# Mutational analysis of a nanobody designed against a Xanthomonadaceae DUF3024 domain-containing protein

Target sequence: MIDSEELHATLRKALEDTSQVFTGHVQDADAYIAQGKDHLLAHVLDPPVLAVAVPNDHARSCKVTIDRLEGYALANSESYWLLYCPEDRLFWLAWGSDPLNLSLSGFSGTDALEVWLC

Starting nanobody sequence: QVQLQESGGGLEQPGGSLRLSCATSGVNIEILALGWYRQAPGKQRELVATFKLEGITLYADFVEGRFTISRDNAKNTVYLQMNGLRPEDTAVYYCHAEVIPEDIYEPLEYWGQGTQVTVSS

The two are predicted to dock like this:
Amino acid sequence: MIDSEELHATLRKALEDTSQVFTGHVQDADAYIAQGKDHLLAHVLDPPVLAVAVPNDHARSCKVTIDRLEGYALANSESYWLLYCPEDRLFWLAWGSDPLNLSLSGFSGTDALEVWLC
Amino acid sequence: QVQLQESGGGLEQPGGSLRLSCATSGVNIEILALGWYRQAPGKQRELVATFKLEGITLYADFVEGRFTISRDNAKNTVYLQMNGLRPEDTAVYYCHAEVIPEDIYEPLEYWGQGTQVTVSS
């Protein structure tokens, strides 16, 4: 079990490098990044909660190889979730109403903001 | 059933203004994105402006500060105010929504029928 302070520190560290966020053809990329960070930070879970997710049909067709994610939900807005998986050390985008029964969209990465903004 | 209806297109002179409206209905579910795309003849459909995740505003670089997206939640309507119109802005403008239906654990996209904007050269 990873404690809440370590999970929050992991997220804050990841937010120091937003270089994977796509900003090509975007007016005022700095403002877009800032808005995204503000939105994510406003939805951080304190404490983080245990999360379980499985790939949906779309994610499986995109060759996602993980069968089941067991990890932590770090942020949530309605049915929209940012997960962290300690095994692969990636952030994952997931959907659903119950953190123990989420659907993975197949999008993941080391840049938490990239994953959140999709 | 999500439905999107655009209005407000028309013919304008360079430097003119138009305001596009998109009335939305059937969106009693989570909205991930709501905004505007355009497509000129022979070109790919491209983003103009959108709201993402309720509060994040995204504009294409070609907008160059000339267009403003806004919404009126009481009327379930999103607007695109277009100022400083140029002949290059001539296109069909489409309202676009990305939503999450309650019984489907993935986003779905919906498109309006489009409204023509023509800027004389």
């Amino acid at each position: 079990m990873i404690d809440s302070e370590e999970l929050h520190a992991t997220l804050r560290k990841a937010l120091e490098d937003t270089s994977q966020v796509f900003t090509g053809h975007v007016q005022d990329a700095d403002a877009y990044i800032a808005q995204g960070k503000d939105h994510l930070l406003a939805h951080v879970l304190d404490p983080p909660v245990l999360a379980v997710a499985v790939p949906n049909d779309h994610a499986r067709s995109c060759k996602v190889t993980i069968d089941r994610l067991e990890g932590y939900a770090l942020a949530n807005s309605e049915s929209y979730w940012l997960l962290y998986c300690p095994e692969d050390r990636l952030f994952w985008l997931a959907w659903g109403s119950d953190p123990l029964n989420l659907s993975l969209s197949g999008f993941s990465g080391t840049d938490a903001l990239e994953v959140w903004l999709c | 059933q999500v439905q999107l209806q655009e209005s407000g297109g028309g013919l304008e002179q360079p430097g003119g203004s138009l305001r596009l409206s998109c009335a939305t209905s059937g969106v009693n579910i989570e909205i991930l994105a709501l905004g505007w795309y355009r497509q000129a003849p022979g070109k790919q459909r491209e983003l103009v402006a959108t709201f993402k995740l309720e509060g994040i505003t995204l504009y294409a670089d070609f907008v160059e500060g000339r267009f403003t997206i806004s919404r009126d939640n009481a009327k379930n309507t999103v607007y695109l105010q277009m100022n400083g119109l140029r002949p290059e802005d001539t296109a069909v403008y489409y309202c676009h929504a990305e939503v999450i239906p309650e019984d489907i654990y993935e986003p779905l996209e919906y498109w309006g029928q489009g409204t023509q904007v023509t800027v004389s050269s």

Initially, the nanobody's CDR2 lies against target Y32, Q35 and H39 in a helix and, with nearby framework residues, reaches the target loop H25–Q27. CDR1 and CDR3 meet target E78, S79, Y80 and W95.

All structures and binding outcomes here are computed predictions, not experimental measurements. Numbering is sequential along each chain, rather than by an antibody scheme. Mutations are always in the nanobody, and each variant is compared with its parent, the best design so far.

## 1. E54Q

The predicted interaction between the target and the E54Q variant suffers greatly. E54 in CDR2 sits near target E78, so removing its charge might relieve repulsion, yet no reliable pose emerges. The contacts do not explain this, and the parent is kept.

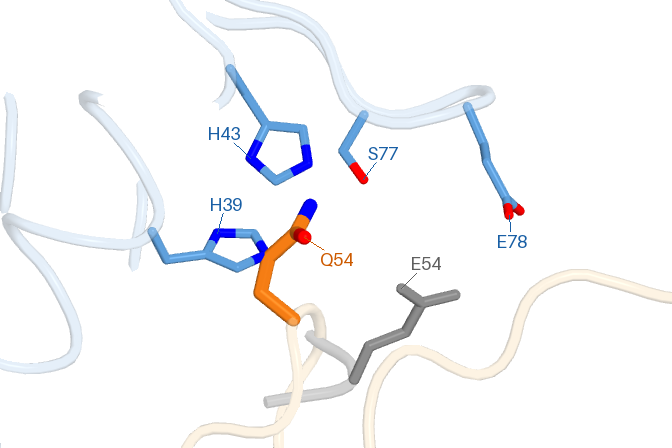
E54Q on the parent's pose near target H39 and E78, with the old side chain gray, the new one orange and target residues blue. Each close-up shows one of several predicted models, with close polar atoms joined by dashes; the text counts only contacts that most of the models share.

## 2. I29V, E30S, E102L

Together, I29V, E30S and E102L strengthen predicted binding. In CDR1, E30 hydrogen-bonds to target S79 but presses its charge against target E78, whereas neutral S30 hydrogen-bonds to both. L102 in CDR3 newly grazes target S79, and position 29 makes no stable contact. Reduced repulsion may contribute, though no mutation is isolated. This variant becomes the parent.

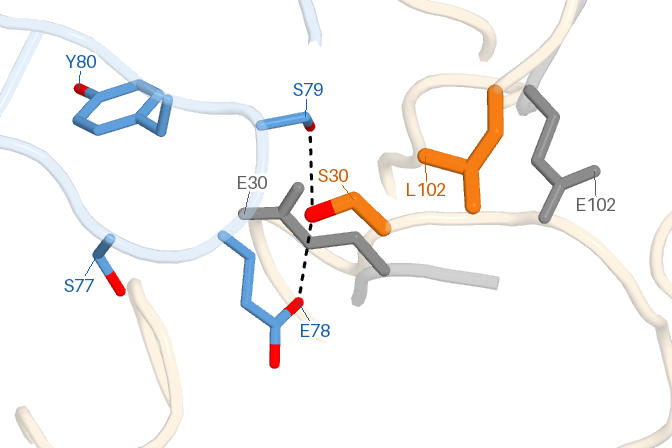
E30S and E102L with target E78, S79 and Y80.

## 3. L32I, G55T, P107E, E109D

With L32I, G55T, P107E and E109D, computed affinity increases greatly. In CDR3, E107 keeps proline's packing on target W95, adds packing on target H58 and hydrogen-bonds to target N56. I32 in CDR1 extends leucine's contact with target Y80 to W95. T55 in CDR2 brushes target H39 as well as Q35, while position 109 stays clear. Broader coverage of this aromatic surface may help, and all four mutations are carried forward.

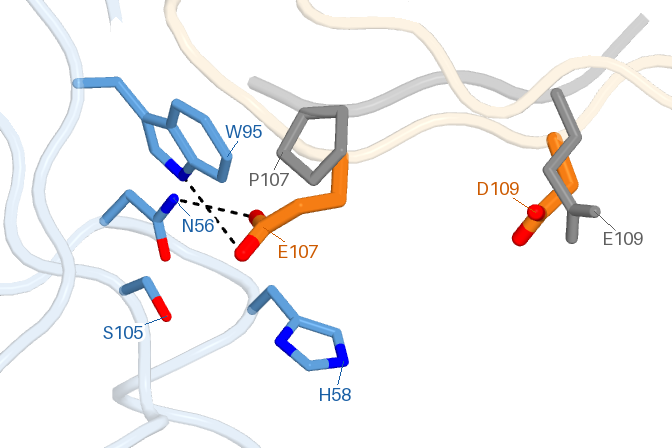
P107E and E109D with target N56, H58 and W95.

## 4. I56Q, I100V, E106Q

The modelled interaction of the I56Q, I100V, E106Q variant suffers badly, leaving no dependable pose. In the parent, I56 packs against target Y32, Q35, G36 and H39, and I100 against target W95. E106 hydrogen-bonds to the backbone of target D57 and H58, despite the nearby acid. Any of these contacts could matter, and the parent stands.

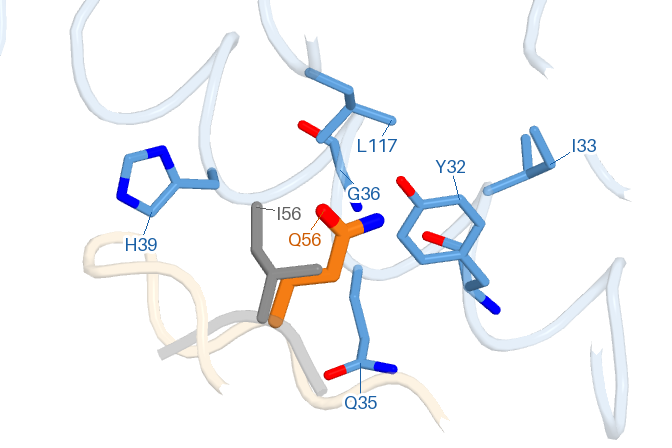
I56Q on the parent's pose, with target Y32, Q35, G36 and H39.

## 5. S30N, I31V, I32A, E107L

Combining S30N, I31V, I32A and E107L sharply weakens predicted binding, and the complex is not modelled reliably. Alanine has little reach toward target Y80 and W95, and leucine cannot supply E107's hydrogen bond to target N56. Either could contribute, while S30 and I31 have little or no target contact to lose. The mutations are dropped.

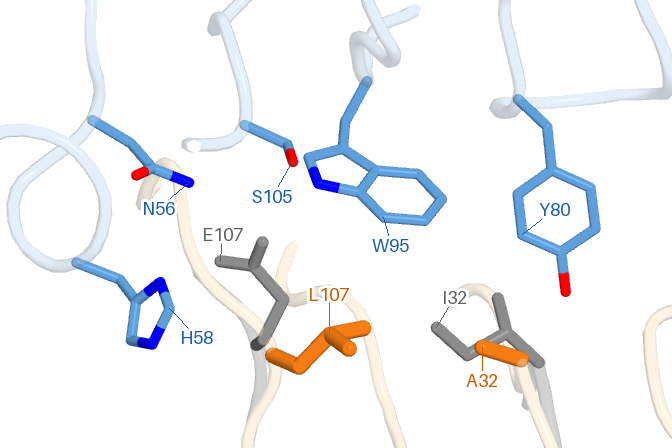
E107L and I32A on the parent's pose, with target N56, Y80 and W95.

## 6. I56L

The I56L variant's predicted affinity decreases greatly. Isoleucine lies across target Y32, Q35, G36 and H39, but leucine retains only H39. The pose shifts, breaking hydrogen bonds from K52, L53 and T57 to target Y32, H39 and Q35, respectively. New contacts with target Q27, S77 and E78 evidently do not compensate. Since these side chains are isomers, shape probably matters beyond hydrophobicity. I56 stays.

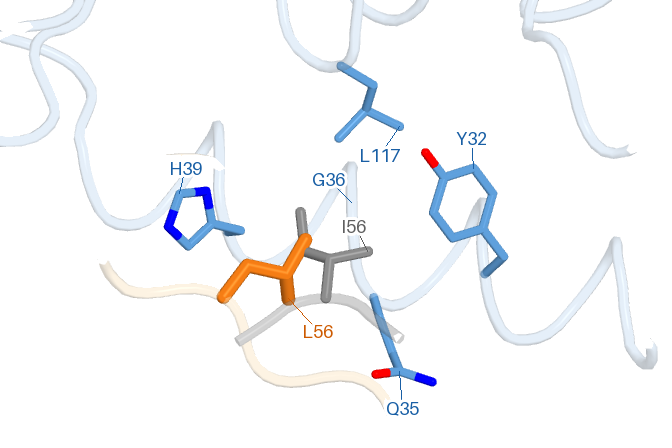
I56L with target Y32, Q35, G36 and H39.

## 7. T57G

The computed interaction with the T57G variant suffers severely, with no credible pose. T57 in CDR2 hydrogen-bonds to target Q35 through both backbone and side chain. Glycine removes the side chain and may make that backbone too flexible. T57 is retained.

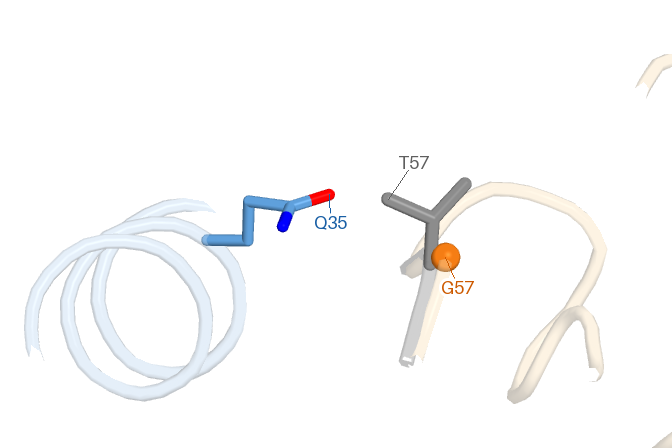
T57G on the parent's pose, with target Q35.

## 8. L53R, E54H, Y105F

L53R, E54H and Y105F together weaken predicted binding greatly, and no pose is dependable. L53 packs among target H39, Y80 and W116, an aromatic setting that probably suits a long, charged arginine poorly. The variant also loses E54 and the hydroxyl of Y105, whose side chain rests on target W95 and G96. The causes cannot be separated, and the parent remains.

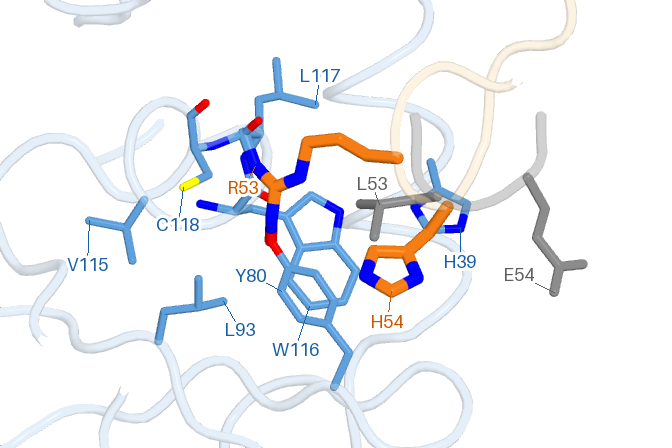
L53R and E54H with target H39, Y80 and W116.

## 9. Y59F

The Y59F variant's expected affinity falls steeply. Y59, at the end of CDR2, packs on target Q27 and pairs backbones with it, whereas F59 holds no stable contact. Phenylalanine lacks only the hydroxyl and could make the same backbone bond, so these contacts leave the cause unclear. Y59 is kept.

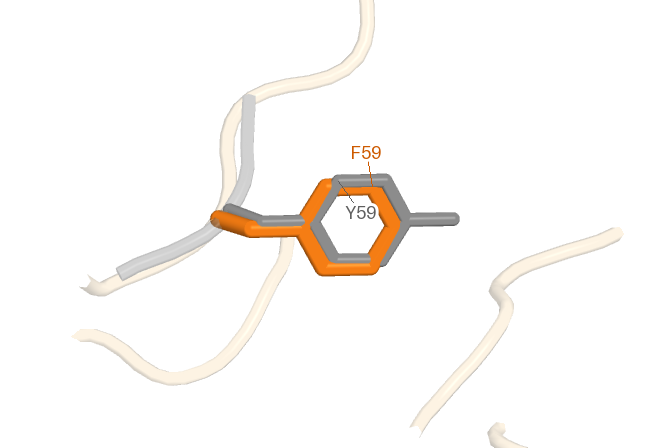
Y59F with the parent laid onto the variant's pose and no target residue close enough to draw.

## 10. I104T

The predicted interaction with the I104T variant benefits. Neither residue at this CDR3 position contacts the target consistently, so the interface offers no direct explanation. A smaller, polar side chain may favor a suitable loop conformation. This variant becomes the parent.

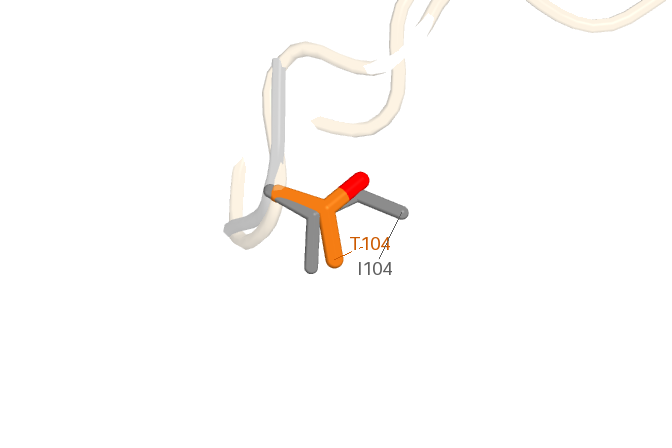
I104T, with no target residue close enough to draw.

## 11. T57K

T57K leaves predicted binding about as it is. Lysine loses threonine's side-chain hydrogen bond to target Q35 but keeps the backbone one. Read with T57G, this suggests that a well-held backbone matters more than the hydroxyl. The parent is unchanged.

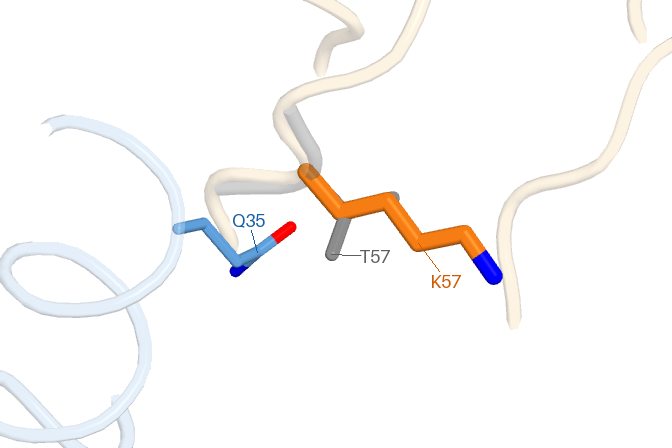
T57K with target Q35.

## 12. I56Q

The I56Q variant's computed affinity decreases greatly, and no reliable pose remains. Polar, flexible glutamine probably cannot reproduce isoleucine's fit against target Y32, Q35 and H39. This mutation alone could therefore account for variant 4, leaving the effects of I100V and E106Q unknown. I56 again stays.

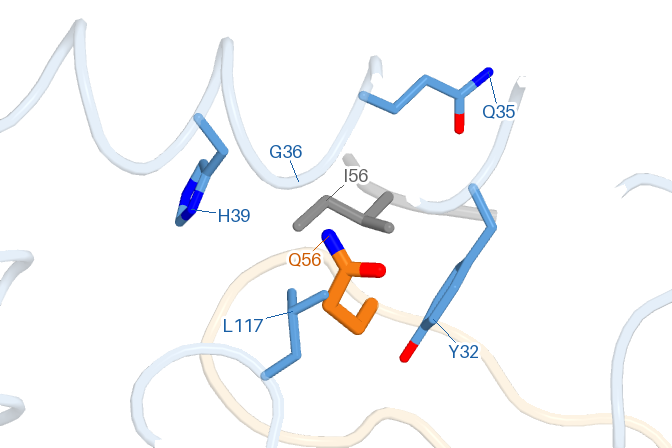
I56Q with target Y32, Q35 and H39.

## 13. I32L, L102E, E107R

The modelled interaction with the I32L, L102E, E107R variant suffers. R107 only skims target L93, W95 and C118, where E107 packs on W95, and E102 loses leucine's light touch on target S79. L32 adds target W95 to its Y80 contact, and S30 and K52 gain contacts with target S79 and Y32, respectively. Looser CDR3 packing may outweigh these gains, so the parent is kept.

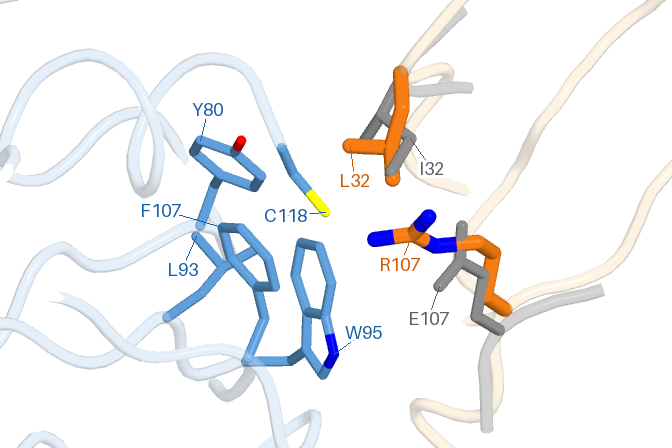
E107R and I32L with target Y80, L93, W95 and C118.

## 14. L58N, Y59I, Y105Q

L58N, Y59I and Y105Q jointly weaken predicted binding by a wide margin, leaving the pose uncertain. In the parent, L58 packs on target V26 and Y32, Y59 on target Q27, and Y105 on target W95 and G96. Polar amides and the loss of both rings probably cover these surfaces poorly. None is adopted.

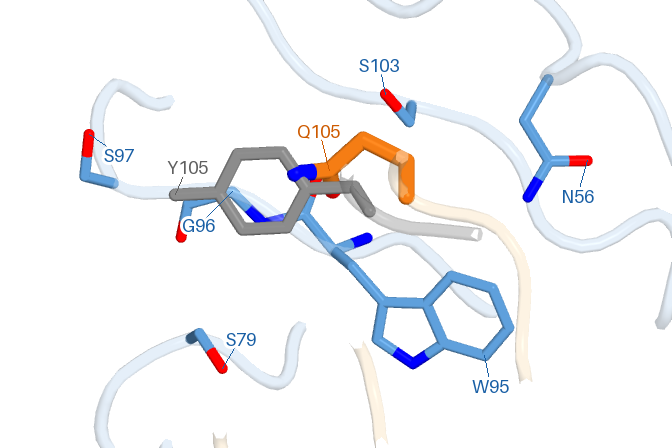
Y105Q on the parent's pose, with target N56, W95 and G96.

## 15. I32V, T55V, E106D, E107R

With I32V, T55V, E106D and E107R, predicted affinity drops sharply. V32 loses target Y80, and R107 loses target W95. The shorter D106 hydrogen-bonds to target N56 instead of the D57 and H58 backbone. V55 packs more firmly on target H39, apparently too little to offset these losses. The parent stands.

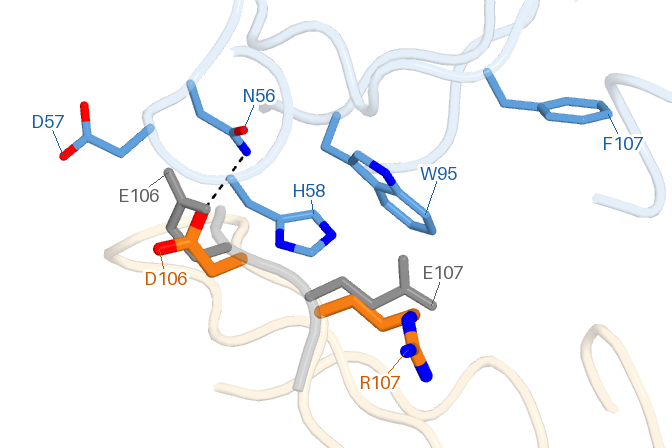
E106D and E107R with target N56, D57, H58 and W95.

## 16. I56S, L58M, Y59L

The computed interaction with the I56S, L58M, Y59L variant suffers heavily, with no trustworthy pose. These CDR2 positions normally cover target V26, Q27, Y32, Q35 and H39. Serine is small and polar, and leucine lacks tyrosine's ring. Single mutations at 56 and 59 already fare poorly, so L58M cannot be judged. The variant is set aside.

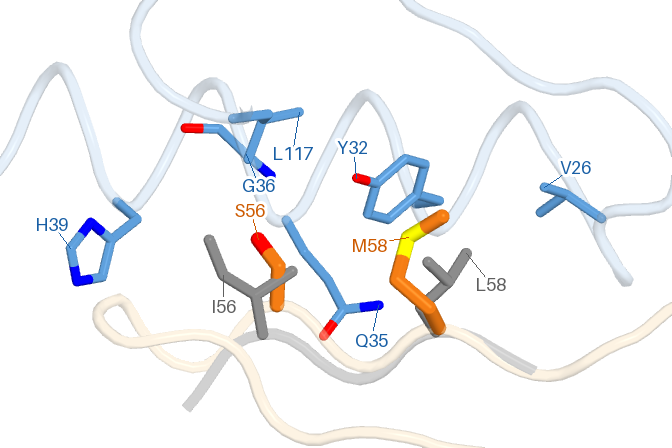
I56S and L58M on the parent's pose, with target V26, Y32 and H39.

## 17. L53N, E54N, Y59I, E107F

L53N, E54N, Y59I and E107F greatly weaken predicted binding, and the nanobody docks differently. F107 leaves target W95 for the Y32–H39 helix and L117. N53 exchanges leucine's aromatic packing for a hydrogen bond to the target L117 backbone. I59 moves from target Q27 to N56, and N54 makes no stable contact. Disrupted CDR2 anchoring may permit this rearrangement, and the parent is retained.

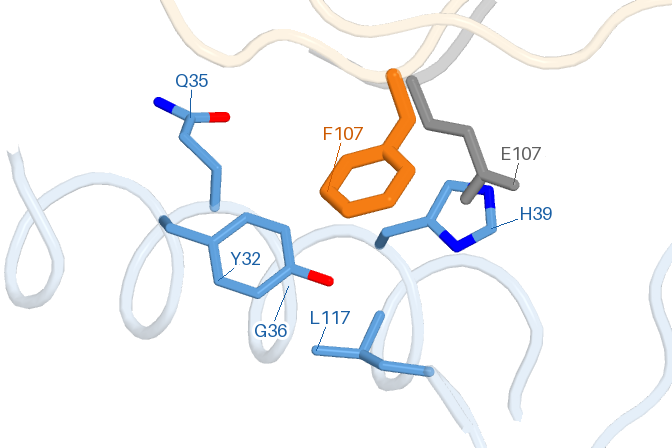
E107F with target Y32, Q35 and H39, the parent laid onto the variant's pose.

## What the predictions favor

The best design is variant 10, carrying I29V, E30S, L32I, G55T, E102L, I104T, P107E and E109D. Its interface is confidently modelled, and its predicted binding is far better than the starting nanobody's.

Final nanobody sequence: QVQLQESGGGLEQPGGSLRLSCATSGVNVSIIALGWYRQAPGKQRELVATFKLETITLYADFVEGRFTISRDNAKNTVYLQMNGLRPEDTAVYYCHAEVIPLDTYEELDYWGQGTQVTVSS

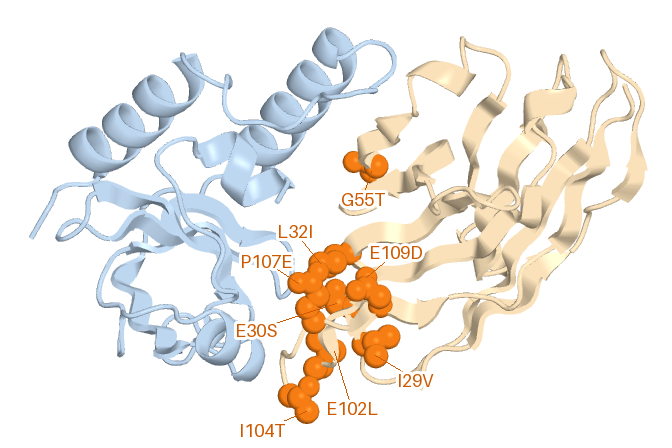
The final complex, with the target pale blue, the nanobody pale orange and the mutated side chains as orange spheres.

The predictions favor preserving CDR2. Single mutations support isoleucine at 56 against the target helix, tyrosine at 59 beside target Q27, and glutamate at 54 despite neighboring target E78. Position 57 accepts threonine or lysine, both bonding to target Q35 through the backbone. L53 and L58 supply hydrophobic packing, though neither is tested alone. K52 hydrogen-bonds to target Y32 and L117, and framework D61, E64 and G65 hold the target H25–Q27 loop.

On evidence from combined mutations, the predictions favor a small neutral residue at 30, isoleucine at 32 against target Y80, and I100, Y105 and E107 around target W95, with E106 reaching the target D57–H58 backbone. Threonine is preferred to isoleucine at 104, outside the interface. They disfavor glycine at 57, polar or differently branched side chains at 56, and combinations that shrink residue 32 or place arginine at 107. Even conservative changes such as I56L, Y59F and E54Q are best avoided.